Engineer: The target is TsaB, a subunit of the bacterial tRNA threonylcarbamoyltransferase complex: MFLFINTSENKKLTAALVSDKRAVLDKINLEINQNHSEKLLPAVEKILKRNKIVLKDLAGVGVAAGPGSFTGVRVGVAATNALGFALDIPVVGVKCEKGKNLIREAFGNFEAGKFSRPAMPVYKI

The starting design is an 89-residue minibinder: MKKETREEFRDLFVIALQLLRIGVDAEKVFNYLKAEAERIAGDDDDEQFAVLKAFKKFFEDNGGSDSESDAEDVVDSAEAFEEYLKKNQ

Structure prediction before any mutation:
């Protein structure tokens, strides 16, 4: 299982679960008010629980690395890196670009072994 | 300590408490906090020490992996942590 996190937007939070067959099995989209740090890991817990998997079932974590919301990107990258560190699994950061399928790119890089530890945020102004 | 740096440490502390709540091992969470505090503080040993001391204080105050904590309790703890850093920096 591959987990993807997107907190690059000020008012939105996404967590998605991707199978080893490249299928998005589940997705949570939350409307938030710039409280990503409070809402992110509860959303991750929810998506894992409703799919009946545990943290140890994760083989990798991807994150939208920005550019975007400064605070949101920081939180998403930090949470992704913490999960990678604590679970000893690869992490993948992907650059946010208009029209780009971030989940597909993140999983593609994960399958290709194109990952970094830690993921590095993009703070372009 | 700069306000932006203090806010970054607050977000890190929130993430750490949430990891504990969802069942990540407390030792691994604390070791991650140490590594990240070093990265954020850089060469400022006094800042790194102050932050690690604050992490330890508020980490112990939250009883480690108490699964009965909720997201609102985490926010209250993070606010107390940030105030502690303001008073001591």
């Amino acid at each position: 299982m591959f987990l993807f996190i997107n907190t690059s937007e000020n008012k939105k939070l996404t967590a998605a679960l991707v199978s080893d067959k490249r299928a998005v099995l589940d997705k949570i989209n939350l409307e938030i008010n710039q409280n990503h740090s409070e809402k992110l890991l509860p959303a991750v817990e929810k998506i894992l629980k409703r799919n009946k998997i545990v943290l140890k079932d994760l083989a990798g974590v991807g994150v939208a690395a920005g550019p975007g919301s400064f605070t949101g990107v920081r939180v998403g990258v930090a949470a992704t890196n913490a999960l990678g560190f604590a679970l000893d699994i690869p992490v993948v950061g992907v650059k946010c670009e208009k029209g780009k399928n971030l989940i597909r790119e993140a999983f593609g890089n994960f399958e290709a072994g194109k990952f970094s530890r830690p993921a590095m945020p993009v703070y372009k102004i | 300590m700069k306000k932006e740096t203090r806010e970054e440490f607050r977000d890190l502390f929130v993430i750490a408490l949430q990891l504990l709540r969802i069942g990540v091992d407390a030792e691994k969470v604390f070791n991650y906090l140490k590594a990240e505090a070093e990265r954020i503080a850089g060469d400022d040993d006094d800042e790194q020490f102050a932050v690690l001391k604050a992490f330890k204080k508020f980490f112990e105050d939250n009883g480690g992996s108490d699964s009965e904590s909720d997201a609102e309790d985490v926010v209250d703890s993070a606010e107390a942590f940030e105030e502690y850093l303001k008073k001591n920096q």

How does it sit?

Analyst: Every structure and binding effect here is computed, not measured. Binder helix 1 lays I15 and L19 on a hydrophobic patch including target L41, A78, A79 and L83, flanked by salt bridges from binder D11 and R21 to target R74 and E45. Helix 2 rests against target N81, A82, F85 and A86.

Engineer: What do E to Q at position 8 and L to W at position 19 do to binding? E8 touches target R74, and L19 target L41 and L83.

Analyst: Predicted binding becomes much weaker, with no reliable pose. Tryptophan may be too large for the leucine's space, though neither change is isolated.

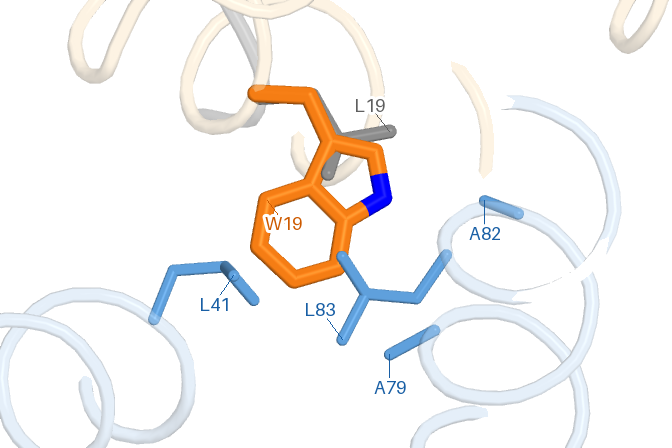
L to W at position 19 near target L41, A79, A82 and L83, with the old side chain gray, the new orange and target residues blue. Each close-up shows one of several predicted models, with close polar atoms joined by dashes; a bond that most other predictions lack is treated as absent in the text.

Engineer: Would I regret ordering R to V at position 21 with Y to L at position 32? R21 pairs with target E45; Y32 hydrogen-bonds to target A78's backbone and covers N81, A82 and F85.

Analyst: Probably; modelled binding gets far worse, and placement is uncertain. Losing a salt bridge and an aromatic ring together could explain it.

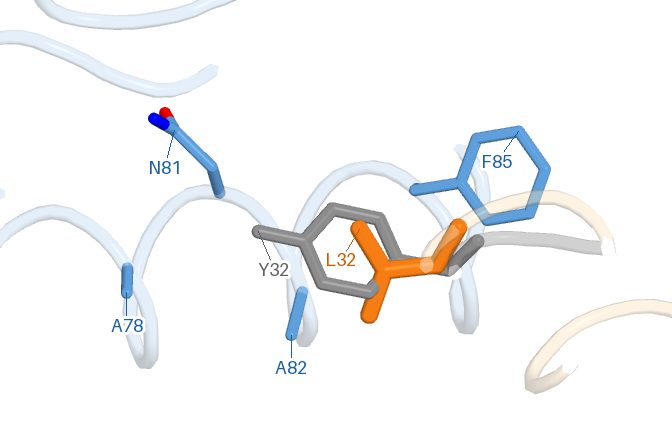
Y to L at position 32, beside target A78, N81, A82 and F85.

Engineer: Do E to K at position 8 and I to K at position 15 reduce affinity? E8 meets target R74, and I15 target V75, A78 and A79.

Analyst: Yes, predicted affinity falls sharply, and no convincing complex forms. One lysine would presumably face a like charge, the other a hydrophobic surface.

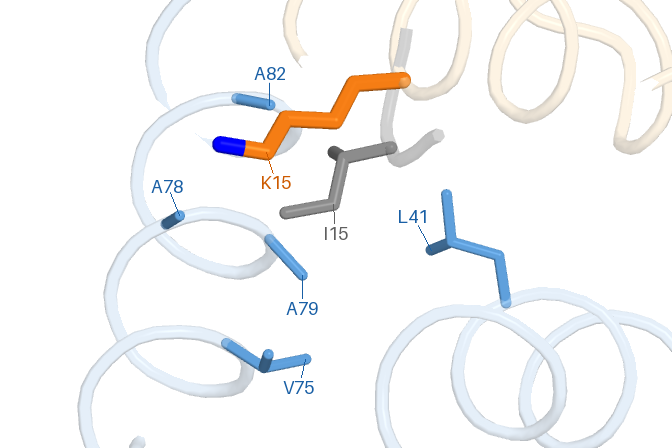
I to K at position 15, among target L41, V75, A78 and A79.

Engineer: Would E to Y at position 8, L to Y at position 19 and V to W at position 24 beat the parent sequence? E8 contacts target R74, L19 target L41 and L83, and loop residue V24 grazes target L55 and A86.

Analyst: Probably not; the variant is predicted to fall far short, without a dependable pose. Another large ring at position 19 suggests crowding.

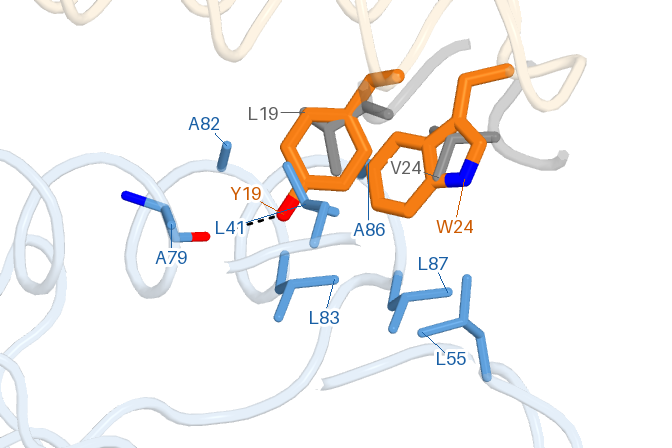
L to Y at position 19 and V to W at position 24, near target L41, L55, L83 and A86.

Engineer: What follows from Q to N at position 18 and N to E at position 31? Q18 hydrogen-bonds to target E38's backbone and touches L41 and P42; N31 leans on target F85.

Analyst: Predicted binding strengthens, making this the parent sequence. Both new residues keep the packing, and binder I15 gains target L41, although positions 18 and 28 lose hydrogen bonds to the target's backbone. The shorter asparagine may let helix 1 settle, but either change could be responsible.

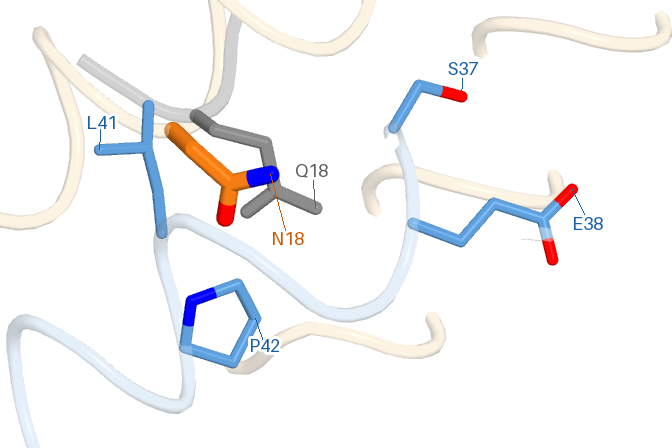
Q to N at position 18, beside target S37, E38, L41 and P42.

Engineer: Would I regret I to L at position 15 with Y to F at position 32? I15 touches target L41, A78 and A79; Y32 bonds to target A78 and covers N81, A82 and F85.

Analyst: Not really; computed binding is about unchanged, and the parent sequence stays. L15 keeps those contacts, while F32 lies on target A78, N81 and A82 without the hydrogen bond. Similar hydrophobic shapes seem tolerated.

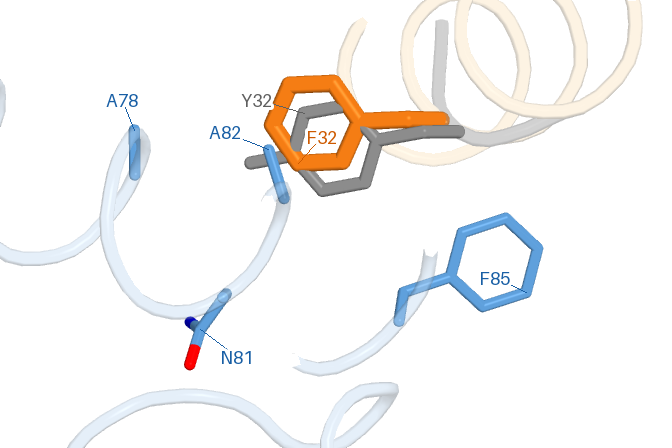
Y to F at position 32, with target A78, N81, A82 and F85.

Engineer: Do R to E at position 10 and K to E at position 28 lower affinity? R10 forms a salt bridge with target E38, and K28 rests on target A86.

Analyst: Yes, expected affinity drops steeply. E28 still reaches target A86, but the bridge disappears, and binder D11 loses target S37. Repulsion between binder E10 and target E38 is a plausible cause.

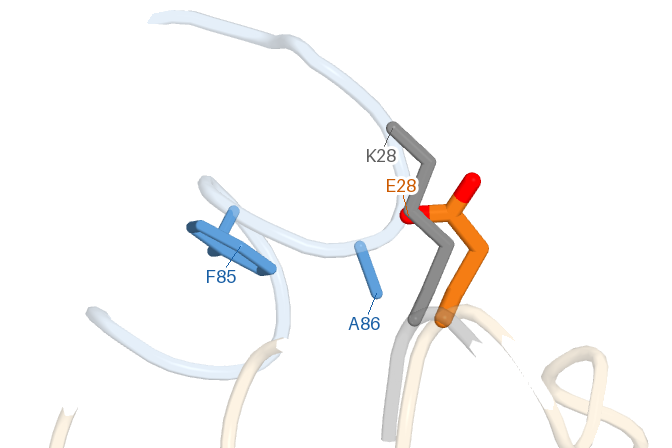
K to E at position 28, near target F85 and A86.

Engineer: Would R to Q at position 21 with V to F at position 75 outperform the parent sequence? R21 pairs with target E45, and binder V75, in helix 4, touches target E38.

Analyst: Probably not; it falls short in the prediction. F75 keeps that contact, but Q21 only brushes target E45, so the missing charge pair is the likelier cost.

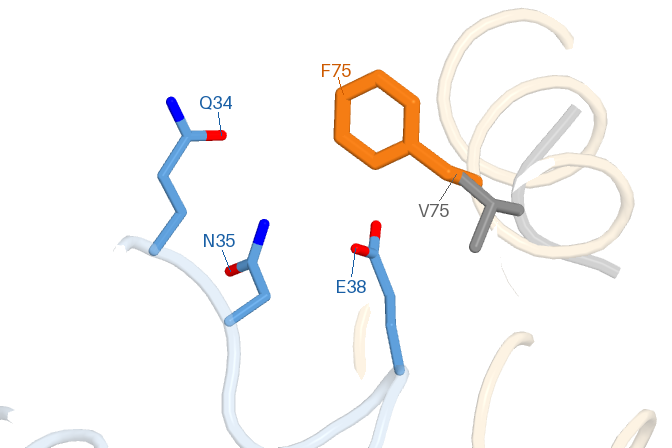
V to F at binder position 75, near target Q34, N35 and E38.

Engineer: How does binding respond to Y to F at position 32, E to Q at position 36 and E to K at position 38? Y32 meets target A78, N81, A82 and F85; the two helix 2 glutamates have no stable target contact.

Analyst: It is predicted to strengthen, and all three changes carry forward. F32 covers target N81, A82 and F85, while Q36 and K38 make no lasting contact. Since the earlier F32 variant only tied, the binder's reduced negative charge may help, but the contacts don't explain the gain.

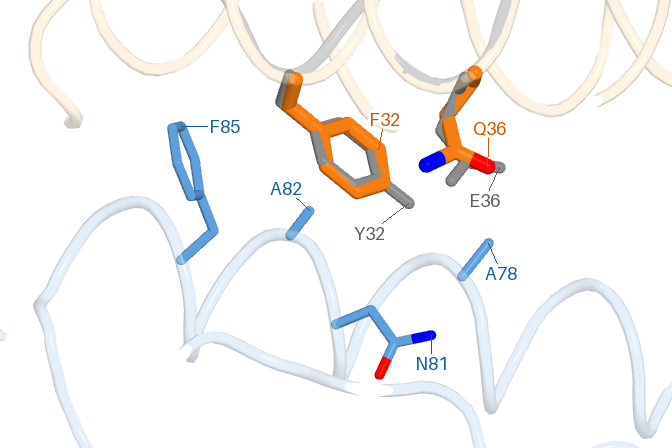
Y to F at position 32 and E to Q at position 36, with target A78, N81, A82 and F85.

Engineer: Would I regret N to K at position 18, I to Q at position 22 and F to Y at position 32? On the target, N18 touches L41 and P42, I22 touches E45 and L55, and F32 covers N81, A82 and F85.

Analyst: Probably; predicted binding is far worse, with no trustworthy pose. Tyrosine was tolerated before, so suspicion falls on the others, perhaps lysine's charge against target L41 and P42.

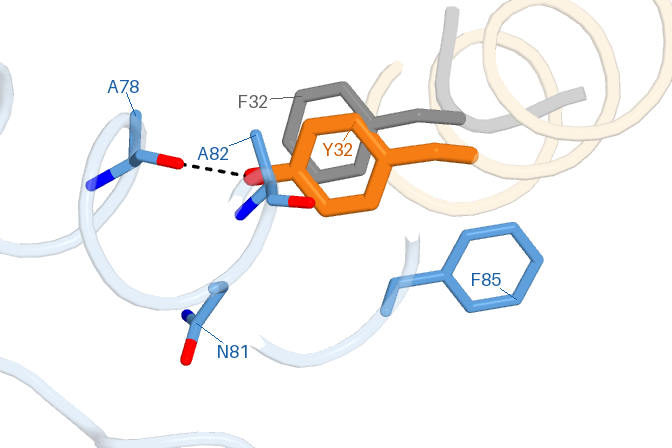
F to Y at position 32, beside target A78, N81, A82 and F85.

Engineer: Do I to K at position 15 and R to Q at position 21 cost affinity? I15 sits on target L41, A78 and A79, and R21 bridges to target E45.

Analyst: Yes, modelled affinity plunges, and the binder finds no clear seat. Burying lysine again looks costly, probably compounded by removing the bridge.

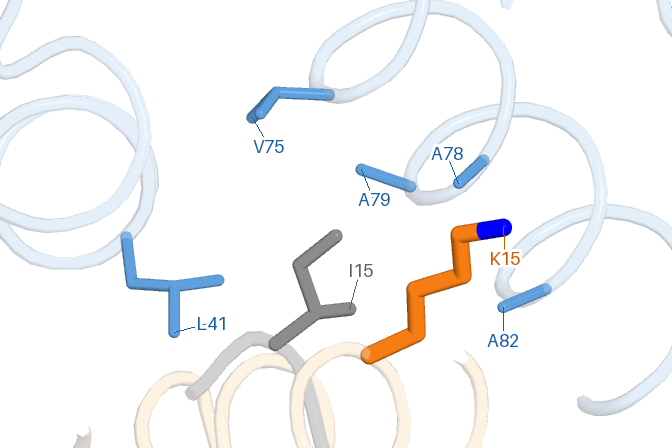
I to K at position 15, facing target L41, V75, A78 and A79.

Engineer: Would D to S at position 11 with N to S at position 18 beat the parent sequence? D11 bonds to target S37 and R74 and touches V75; N18 meets target L41 and P42.

Analyst: Probably not; it is predicted to trail badly. S11 merely grazes target S37, and S18 keeps only target L41. Serine seems too small, and cannot replace the charge.

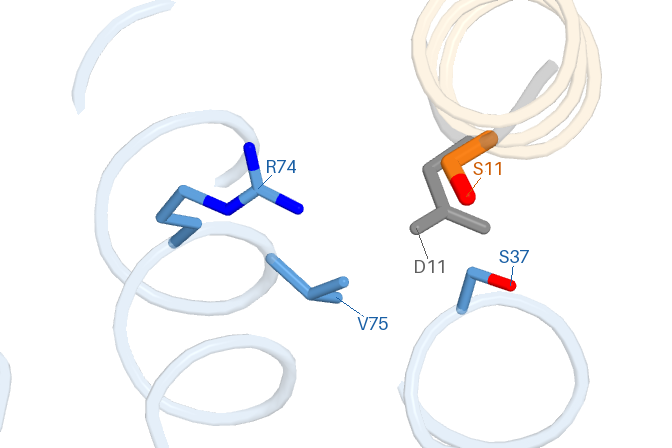
D to S at position 11, near target S37, R74 and V75.

Engineer: What is the effect of V to F at position 14, R to Y at position 21 and V to A at position 24? V14 touches target S37, R21 pairs with target E45, and V24 skims target L55 and A86.

Analyst: Computed binding weakens. F14 adds target E38 and Y21 lies against target E45, but binder positions 21 and 8 lose their salt bridges. Extra packing apparently doesn't compensate.

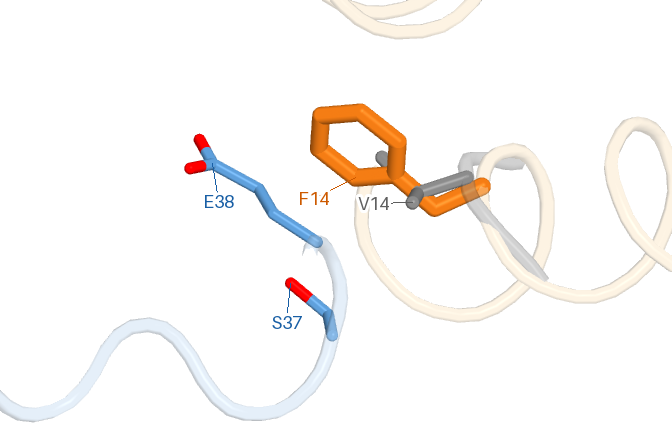
V to F at position 14, beside target S37 and E38.

Engineer: Would I regret I to N at position 22 with G to L at position 63? I22 touches target E45 and L55; G63, in helix 3, has no regular target partner.

Analyst: No, predicted binding improves, and this becomes the parent sequence. N22 keeps both contacts, L63 stays off the interface, and binder L19 gains target A82. Leucine may steady the helix better than glycine, though the credit can't be divided.

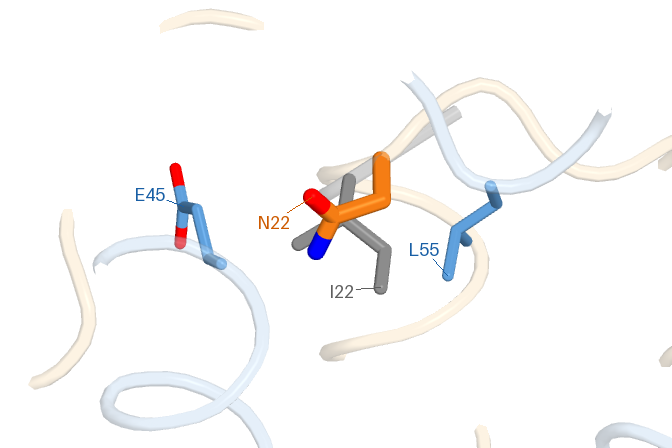
I to N at position 22, beside target E45 and L55.

Engineer: Do E to Q at position 8 and R to W at position 10 reduce affinity? The old residues form salt bridges with target R74 and E38, respectively.

Analyst: Yes, predicted affinity decreases greatly, leaving no credible pose. Those charge pairs probably help anchor this end of helix 1.

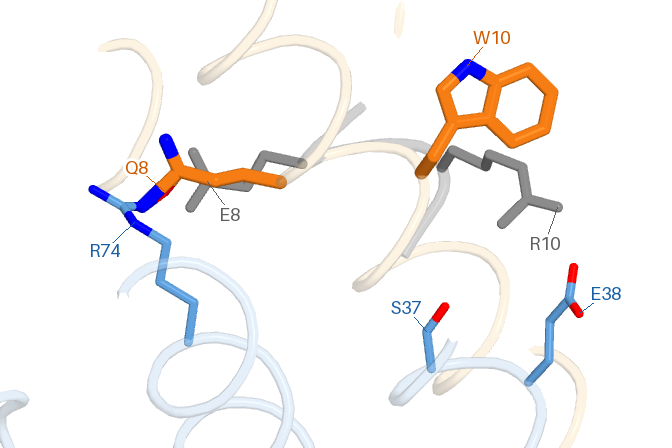
E to Q at position 8 and R to W at position 10, near target S37, E38 and R74.

Engineer: Would K to S at position 28 with F to I at position 32 surpass the parent sequence? K28 touches target A86, and F32 target N81, A82 and F85.

Analyst: Probably not; it is expected to lag far behind, with its placement unresolved. Like leucine earlier, isoleucine may be a poor substitute for a flat ring, though neither comes alone.

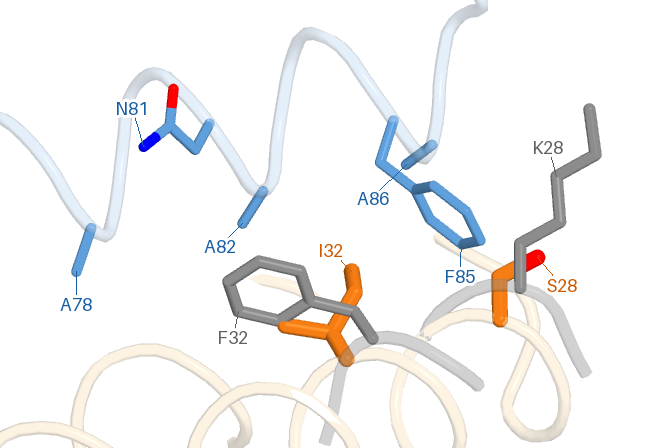
F to I at position 32 and K to S at position 28, with target N81, A82, F85 and A86.

Engineer: What happens with I to V at position 15 and R to S at position 39? I15 contacts target L41, A78 and A79; R39, in helix 2, reaches target Y123.

Analyst: Modelled binding becomes much weaker. V15 loses target A78, and S39 no longer holds target Y123. Both shorter side chains plausibly leave gaps.

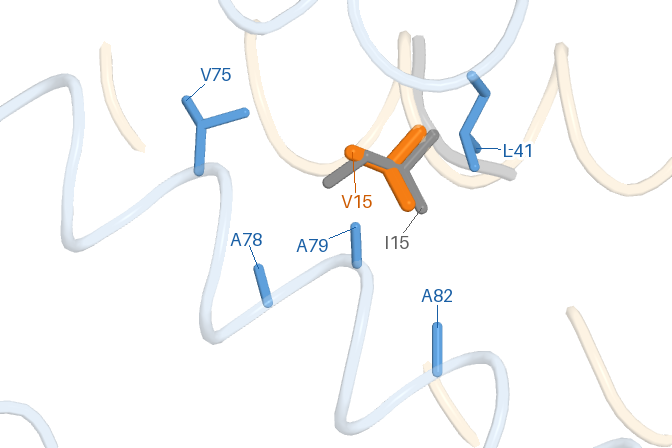
I to V at position 15, among target L41, V75, A78 and A79.

Engineer: Would I regret S to A at position 69, in a loop, with E to F at position 82, in helix 4? Neither old residue consistently touches the target.

Analyst: Probably; predicted binding gets far worse. The replacements make no firm contact either, although binder E79 now approaches the like-charged target E38. The contacts hardly explain so large a loss; the binder's fold may shift.

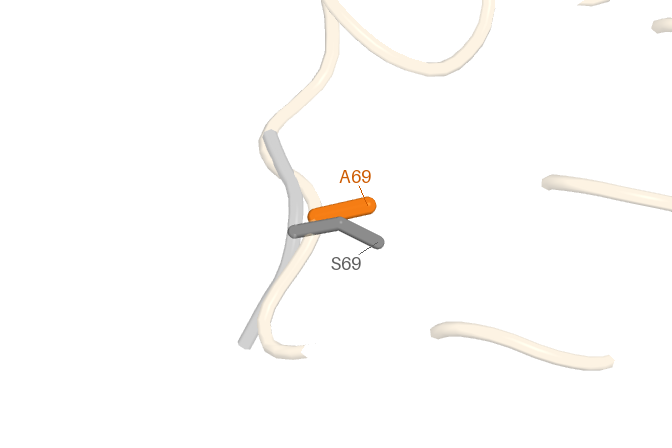
S to A at position 69, with no target residue close enough to draw.

Engineer: Which design comes out best?

Analyst: The one carrying N18, N22, E31, F32, Q36, K38 and L63. Its interface is confidently modelled, and it is predicted to bind far better than the start: MKKETREEFRDLFVIALNLLRNGVDAEKVFEFLKAQAKRIAGDDDDEQFAVLKAFKKFFEDNLGSDSESDAEDVVDSAEAFEEYLKKNQ

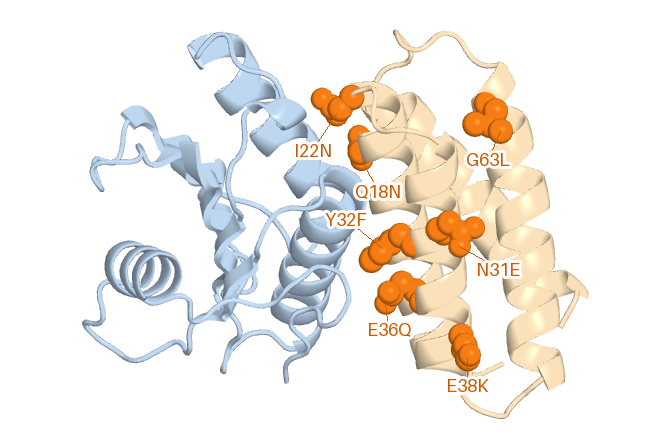
The final complex, with the target pale blue, the binder pale orange and side chains that differ from the start as orange spheres.

Engineer: What does this target want from a binder?

Analyst: The changes come in groups, so individual preferences are inferences. The predictions favor medium aliphatic side chains at binder positions 15 and 19, against target L41, A78, A79 and L83, and an aromatic ring at 32, over target N81, A82 and F85. Around that core they favor complementary charges: binder E8 and D11 for target R74, R10 for target E38, and R21 for target E45. Asparagine suits positions 18 and 22, and a long side chain at 39 reaches target Y123. They disfavor lysine at 15, large rings at 19, aliphatic replacements at 32, and removing or reversing the surrounding charges.